Biochemist: The target is the ATP-dependent chaperone ClpB from a mine drainage metagenome, with this sequence: MLRAAFRPEFLNRLDEIVIFHALTEPQIEAIVDLQLAQVNRRLAERRIHLTATPAAKRRLAHEGFDPQFGARPLKRTIQRRVVDPLSARLLAGEVRDGAEVRVEASNDEIVLAIGRGKGGA

The starting minibinder is: PEEFDLKELLRLARELLEEKGVEFGEVYVLQVDKDGDDYDVYFVYVDADGDKRVVLFVREDDNDFKIFIAR

The two are predicted to dock like this:
């Protein structure tokens, strides 16, 4: 029914990215928000909240946008710049349950600012 | 991309919005991205106020789907 259009047999004919409309810069920045929201949902069980400054979102959008591949490089960019470093710090015990993680931009670098959650409850 | 692919993606997008109880007008698909066993659909809907909202639909396996709506 609703999800039948995404069965494996259908998607096997789409072995690639299919772009129907060129992405505008505001749309690319909105996609950054969507991909970070996806990361946030995976972090929710640890009560970790991920946010990004406007400068960080713009940097991720600019690094991850490609006219030929659309938003695909952005997902990879977020994996490398945000998810992988956060995962490493989480495994090292540097990020605890309830943490507030802010993605910031500094001199063309993406950095993670980790603080304690204020909610405590 | 084939014409039936766009028609089916538009049907999917509208059904997902209805499932979430979202009021919407125009809907159009931006991009589909297949990455291994996962695939992402980015689309736009125009809300009741006339503002464009970007949506991400994620299929992770046969019946595990997630939807994210920006702003």
């Amino acid at each position: 029914m609703l999800r039948a259009a995404f069965r494996p047999e259908f998607l096997n004919r789409l072995d690639e990215i299919v772009i129907f409309h060129a992405l505008t810069e505001p749309q690319i920045e909105a996609i950054v928000d969507l991909q970070l929201a996806q990361v946030n949902r995976r972090l929710a069980e640890r009560r970790i909240h991920l946010t990004a400054t406007p400068a960080a979102k713009r940097r991720l959008a600019h690094e991850g946008f490609d006219p030929q591949f659309g938003a695909r490089p952005l997902k990879r960019t977020i994996q490398r710049r945000v998810v992988d470093p956060l995962s490493a710090r989480l495994l090292a015990g540097e990020v605890r349950d309830g943490a507030e993680v802010r993605v910031e931009a500094s001199n063309d670098e993406i950095v993670l600012a980790i603080g304690r959650g204020k909610g405590g409850a | 991309p084939e014409e039936f692919d766009l028609k089916e993606l538009l049907r999917l997008a509208r059904e997902l919005l209805e499932e979430k109880g979202v009021e919407f007008g125009e809907v159009y698909v931006l991009q589909v991205d297949k990455d291994g066993d996962d695939y992402d659909v980015y689309f736009v809907y125009v809300d009741a106020d006339g503002d464009k909202r970007v949506v991400l639909f994620v299929r992770e396996d046969d019946n595990d789907f997630k939807i994210f709506i920006a702003r």

Structural biologist: All the structures and binding effects we discuss are computed predictions, with no laboratory measurement behind them.

Biochemist: The first candidate combines Gln31Glu, in the binder's first strand, with Phe65Ile in a loop. How does it do?

Structural biologist: It scores far below the starting design, which remains the incumbent, our best so far. Binder Gln31 lies against target Ile17, Ile19, Gly70 and Ala71 and hydrogen-bonds to the backbone of Phe69 and Ala71, while binder Phe65 has no consistent contact. The candidate cannot be placed reliably. Glutamate lacks the amide's hydrogen-bond donor, a plausible cause, though the two substitutions are not separated here.

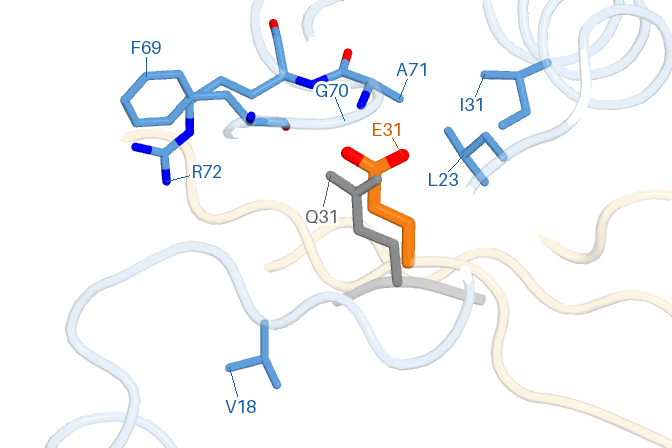
Gln31Glu overlaid on the earlier pose, with the old side chain gray, the new one orange, and target residues including Phe69, Gly70 and Ala71 blue. Each close-up shows one of several predicted models, with close polar atoms joined by dashes; the text follows the consensus of the predictions, so the two can differ.

Biochemist: What about Asp35Glu in the first strand with Lys66Glu in the fourth?

Structural biologist: That pair is predicted to improve binding, and both are carried forward. Binder Lys66 had no steady partner, whereas Glu66 forms a salt bridge with target Arg41. Position 35 only grazes target Arg72, and now Asp15 too. The new charge pair is the likelier contributor, and the gain comes despite binder Gln31 and Lys34 each losing a hydrogen bond.

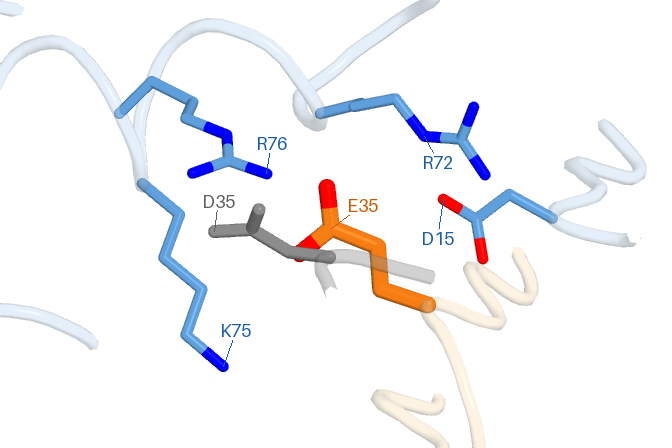
Asp35Glu beside target Asp15, Arg72, Lys75 and Arg76.

Biochemist: And Phe68Met, in the fourth strand?

Structural biologist: It scores about level with the incumbent, so Phe68 stays. The ring rests on target Ala37, Gln38 and Arg41, while methionine keeps only Gln38. Elsewhere, binder Glu8 gains a salt bridge to target Arg7 and binder Asp33 loses one to target Arg72, so the changes may offset one another.

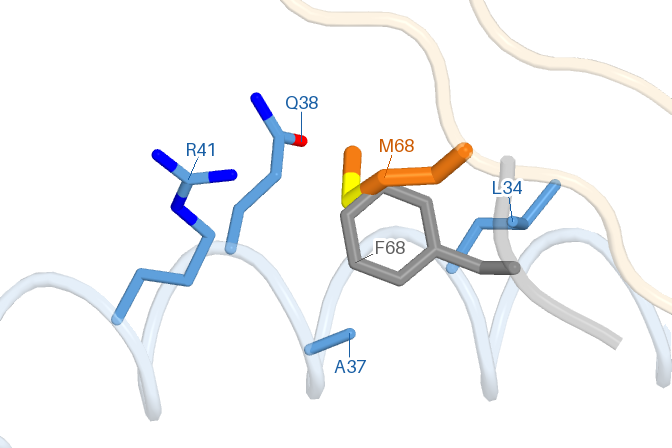
Phe68Met with target Leu34, Ala37, Gln38 and Arg41.

Biochemist: What happens with Glu35Gln and Glu66Lys together?

Structural biologist: They are predicted to impair binding and are dropped. Position 35 still only brushes target Arg72. The restored lysine at 66, however, replaces the salt bridge with a positive charge close to target Arg41. I suspect that repulsion, although both positions change at once.

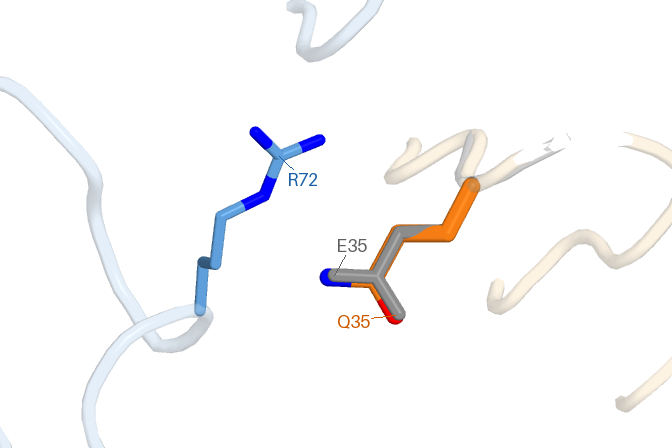
Glu35Gln near target Arg72, with the old binder overlaid on the new pose.

Biochemist: How about Glu3Asp in the first helix, plus Lys34Asp in the first strand?

Structural biologist: This candidate scores far below the incumbent. Binder Glu3 has no stable contact, but Lys34 uses its backbone to hydrogen-bond with target Glu16 and Arg72. No dependable arrangement emerges for the candidate. Aspartate could in principle keep those backbone bonds, so the trouble may be its negative charge near target Asp15 and Glu16.

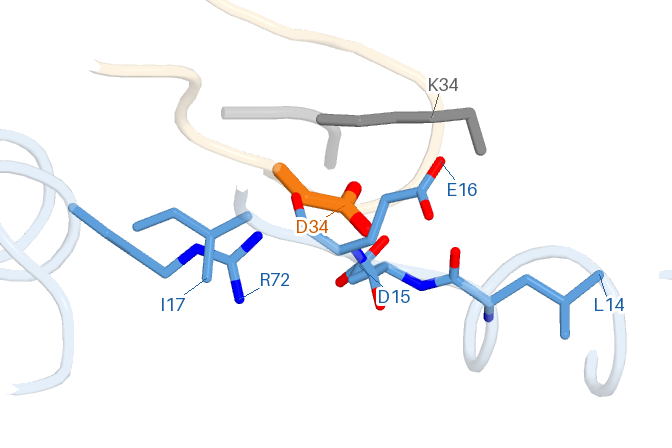
Lys34Asp overlaid on the earlier pose, near target Asp15, Glu16 and Arg72.

Biochemist: Next door on that strand, what does Asp33Ala do?

Structural biologist: Predicted binding is essentially unchanged, and Asp33 is retained. Alanine gives up the salt bridge with target Arg72 and touches Ile17 instead, while binder Lys34 regains a hydrogen bond to the backbone of target Leu11. That salt bridge appears dispensable, or at least easily compensated.

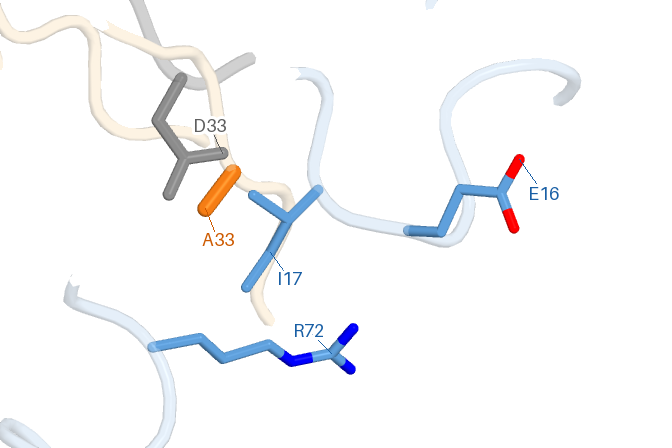
Asp33Ala with target Glu16, Ile17 and Arg72.

Biochemist: And removing a side chain altogether, with Phe68Gly?

Structural biologist: It scores much like the incumbent, which stays. The ring's contacts with target Ala37, Gln38 and Arg41 vanish, and glycine scarcely reaches Leu34. Meanwhile, binder Leu9 and Val41 pick up target Phe6. With methionine also tolerated, the ring seems to contribute little overall.

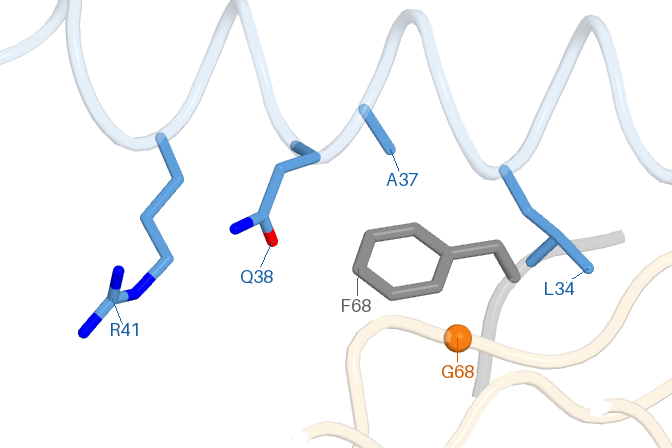
Phe68Gly beside target Leu34, Ala37, Gln38 and Arg41.

Biochemist: What comes of Leu6Tyr in the first helix with Leu30Phe in the first strand?

Structural biologist: The pair scores below the incumbent. Binder Tyr6 keeps the contact with target Phe20 and adds a hydrogen bond to His21. Binder Leu30 pairs its backbone with both of those residues, but Phe30 keeps only the bond to Phe20 and leans on target His21, Leu23 and Ile31. The bulkier ring may disturb the strand pairing, though I cannot exclude a cost from the tyrosine.

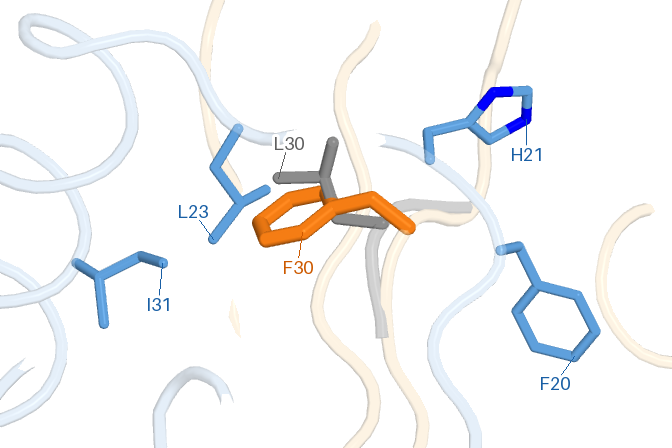
Leu30Phe among target Phe20, His21, Leu23 and Ile31, with the old binder overlaid on the new pose.

Biochemist: How does Glu66Tyr fare on its own?

Structural biologist: It is predicted to impair binding severely. Tyrosine cannot replace the salt bridge to target Arg41, and the binder's position becomes uncertain. The missing charge is probably only part of the explanation, since designs with lysine here still dock. The large ring may also fit poorly.

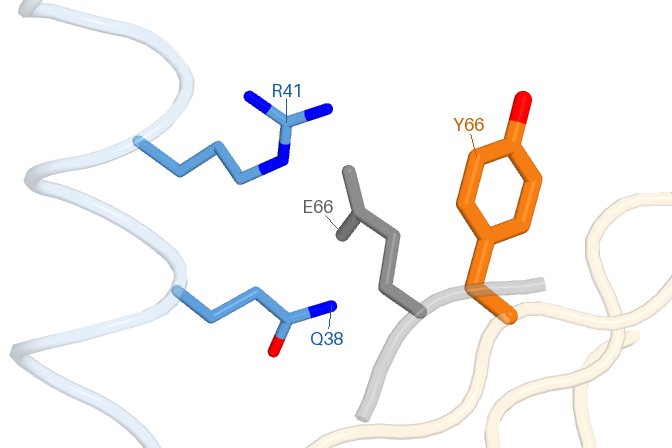
Glu66Tyr overlaid on the earlier pose, beside target Gln38 and Arg41.

Biochemist: What about Gln31Asn with Ala70Leu, in the binder's terminal loop?

Structural biologist: That scores far below the incumbent. Binder Gln31 was hydrogen-bonded to the backbone of target Ala71, and binder Ala70 sat against target Ala30 and Leu34. There is no trustworthy complex from which to read new contacts. Asparagine may be too short to reach, leucine may crowd the target helix, or both.

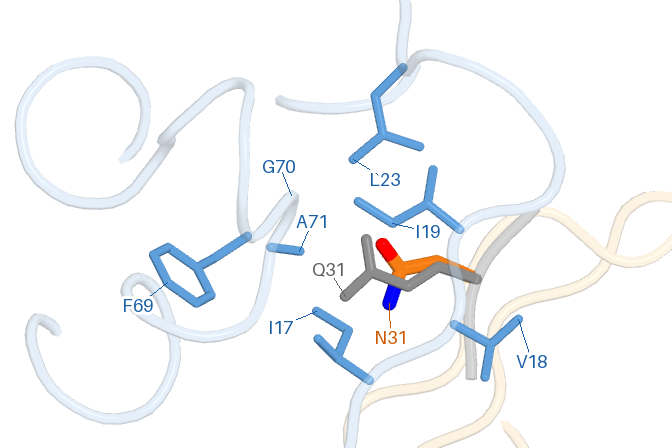
Gln31Asn overlaid on the earlier pose, near target Ile19, Gly70 and Ala71.

Biochemist: And Gln31Val alone?

Structural biologist: It is predicted to impair binding greatly, and no clear binding mode remains. Glutamine extends past target Ile17, Ile19 and Gly70 to bond with the backbone of Ala71. Short, branched valine offers neither that reach nor a polar tip. This time the loss belongs to position 31 itself.

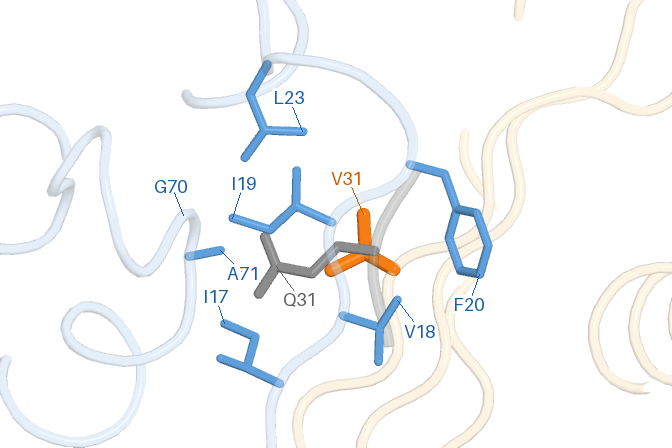
Gln31Val overlaid on the earlier pose, with target Ile17, Ile19, Gly70 and Ala71.

Biochemist: How does Leu56Ala, in the third strand, do alongside Phe65Ile?

Structural biologist: This candidate scores above the incumbent and replaces it. Binder Leu56 rested on target Leu34, which alanine only skims, and Ile65 just reaches target Ala4 and Ala5, where phenylalanine had no regular partner. Those faint contacts do not explain the gain. Elsewhere, binder Pro1 meets target Phe20, binder Leu9 meets target Phe6, and binder Glu8 pairs with target Arg7, while the salt bridge to target Arg72 goes. The helix may settle better, but neither substitution can take sole credit.

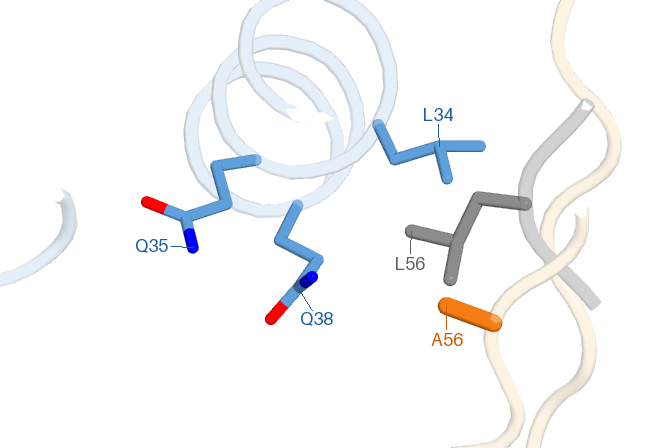
Leu56Ala with target Leu34, Gln35 and Gln38.

Biochemist: What does Leu12Ile do in the first helix?

Structural biologist: It makes no appreciable difference to predicted binding, so leucine stays. Leucine touches target Ala4, Ala5 and Phe6, and isoleucine keeps the latter two. This nonpolar patch seems to accept either shape.

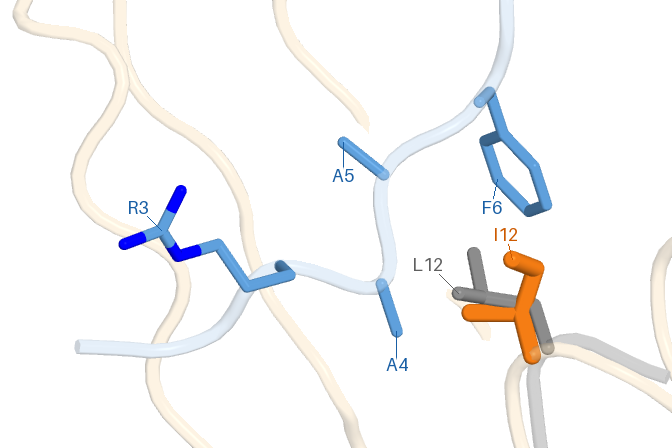
Leu12Ile beside target Ala4, Ala5 and Phe6.

Biochemist: And Gln31Gly?

Structural biologist: It falls far below the incumbent. Glutamine's hydrogen bonds to the backbone of target Phe69 and Ala71 disappear, leaving only glancing contact with Ile19 and Phe20. Binder Pro1 and Asp5 lose packing as well. Every replacement so far fits the idea that this site needs both glutamine's length and its amide.

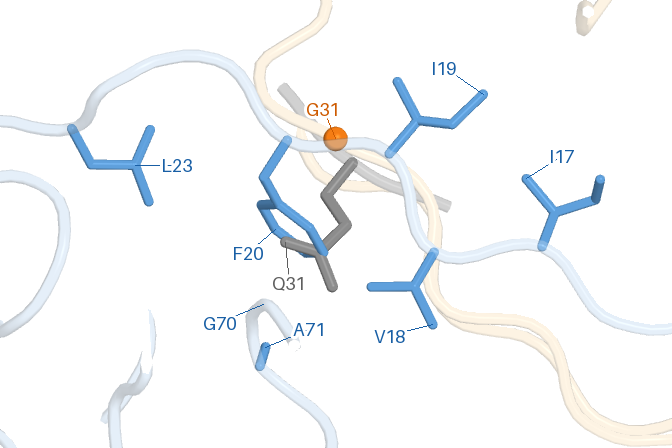
Gln31Gly with target Ile19, Phe20, Gly70 and Ala71.

Biochemist: What about Glu15Pro in the first helix, combined with Lys34Met?

Structural biologist: Together they are predicted to impair binding sharply. In the incumbent, the Lys34 side chain hydrogen-bonds to the backbone of target Leu11 and Leu14, which methionine cannot do. Binder Glu15 has no lasting contact, but proline could distort its helix. The candidate finds no convincing placement, and either substitution could be responsible.

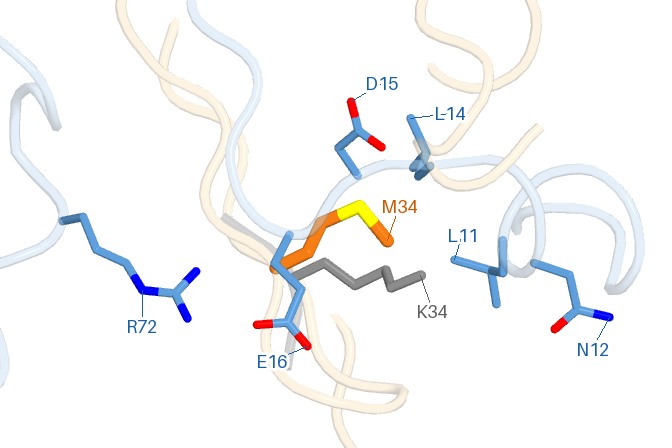
Lys34Met overlaid on the earlier pose, near target Leu11, Leu14 and Glu16.

Biochemist: How does Arg71Pro do at the binder's C-terminus?

Structural biologist: It is predicted to improve binding, giving a new incumbent. Arginine had no settled partner, whereas proline lies against target Asp33. Farther away, binder Tyr39 gains a hydrogen bond to the backbone of target Phe6, although binder Glu8 loses its salt bridge. Proline may help by stiffening the end of the chain against the target helix.

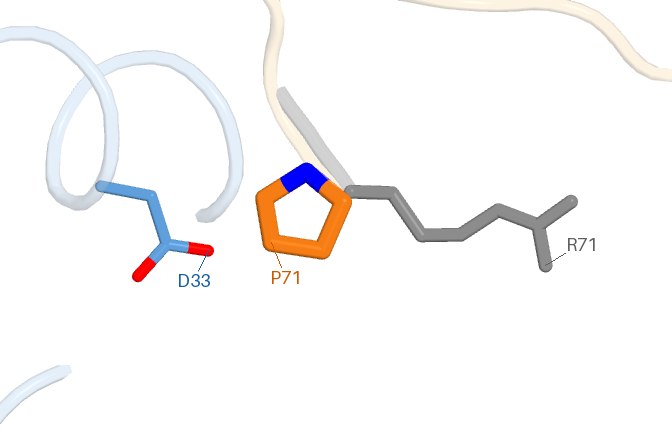
Arg71Pro beside target Asp33.

Biochemist: What happens with Tyr39His, in the second strand, and Ile65Val?

Structural biologist: They score far below the incumbent. Binder Tyr39 contacts target Phe6 and Leu11, but histidine keeps only Leu11 and loses the hydrogen bond. Position 65 shifts from target Ala5 to Phe6. Binder Asp5 also lets go of target Phe10 and Arg13, and binder Leu9 of target Phe6. The smaller ring may loosen this whole patch, though valine could contribute.

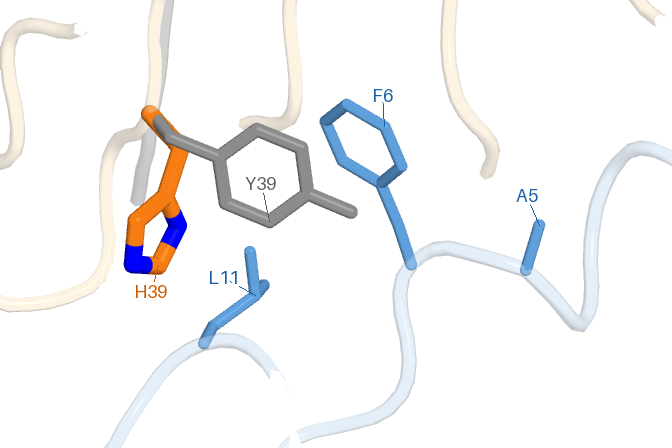
Tyr39His with target Ala5, Phe6 and Leu11.

Biochemist: And Tyr39His with Tyr42Leu, on the same strand?

Structural biologist: This pair is predicted to impair binding heavily. Binder Tyr42 lies on target Ile31 and Leu34 and hydrogen-bonds to Gln35, a bond leucine's side chain cannot make. The new complex is too uncertain to interpret. Both candidates carrying His39 do badly, which casts suspicion on it and leaves the cost of Leu42 unknown.

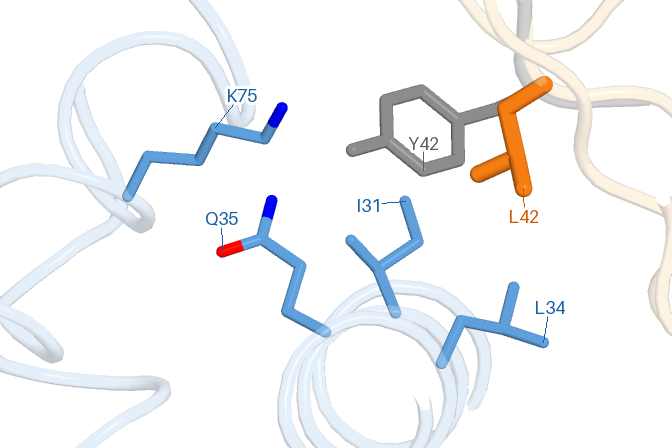
Tyr42Leu overlaid on the earlier pose, near target Ile31, Leu34 and Gln35.

Biochemist: Which design comes out best overall?

Structural biologist: The one carrying Asp35Glu, Leu56Ala, Phe65Ile, Lys66Glu and Arg71Pro. It scores far above the start and has a confidently predicted interface. Its sequence is: PEEFDLKELLRLARELLEEKGVEFGEVYVLQVDKEGDDYDVYFVYVDADGDKRVVAFVREDDNDIEIFIAP

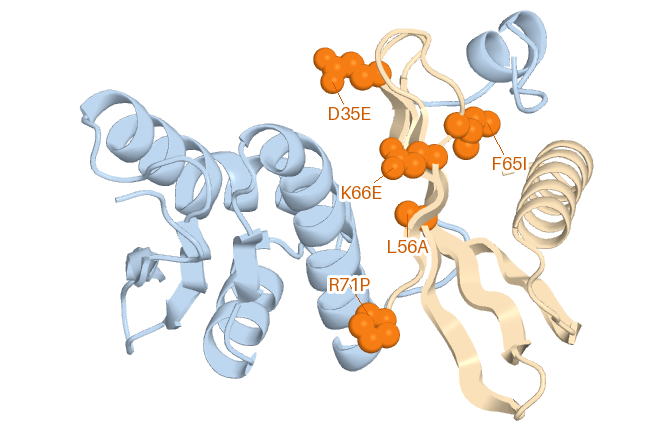
The whole final complex, with the target pale blue, the binder pale orange and side chains that differ from the start as orange spheres.

Biochemist: So what does this target want from a binder?

Structural biologist: The predictions favor a strand whose backbone, at binder positions 30, 32 and 34, pairs with target Glu16, Val18, Phe20 and His21. The clearest side-chain preferences are glutamine at binder position 31, reaching the backbone of target Phe69 and Ala71, and glutamate at 66, facing target Arg41. Proline at 71 also helps. With less certainty, because the substitutions come in pairs, they favor keeping binder Leu30, Lys34, Tyr39 and Tyr42, and combining Ala56 with Ile65. Leucines on the binder's helix cover target Phe6, Phe10 and Phe20, while binder positions 12, 33 and 68 tolerate the replacements tried.

The predictions argue against shortening Gln31 or removing its amide, and against tyrosine or, probably, a positive charge at 66. Aspartate or methionine at 34, histidine at 39, a bulky ring at 30 and proline within the helix all appear only in candidates that score lower, so they are best treated as risks.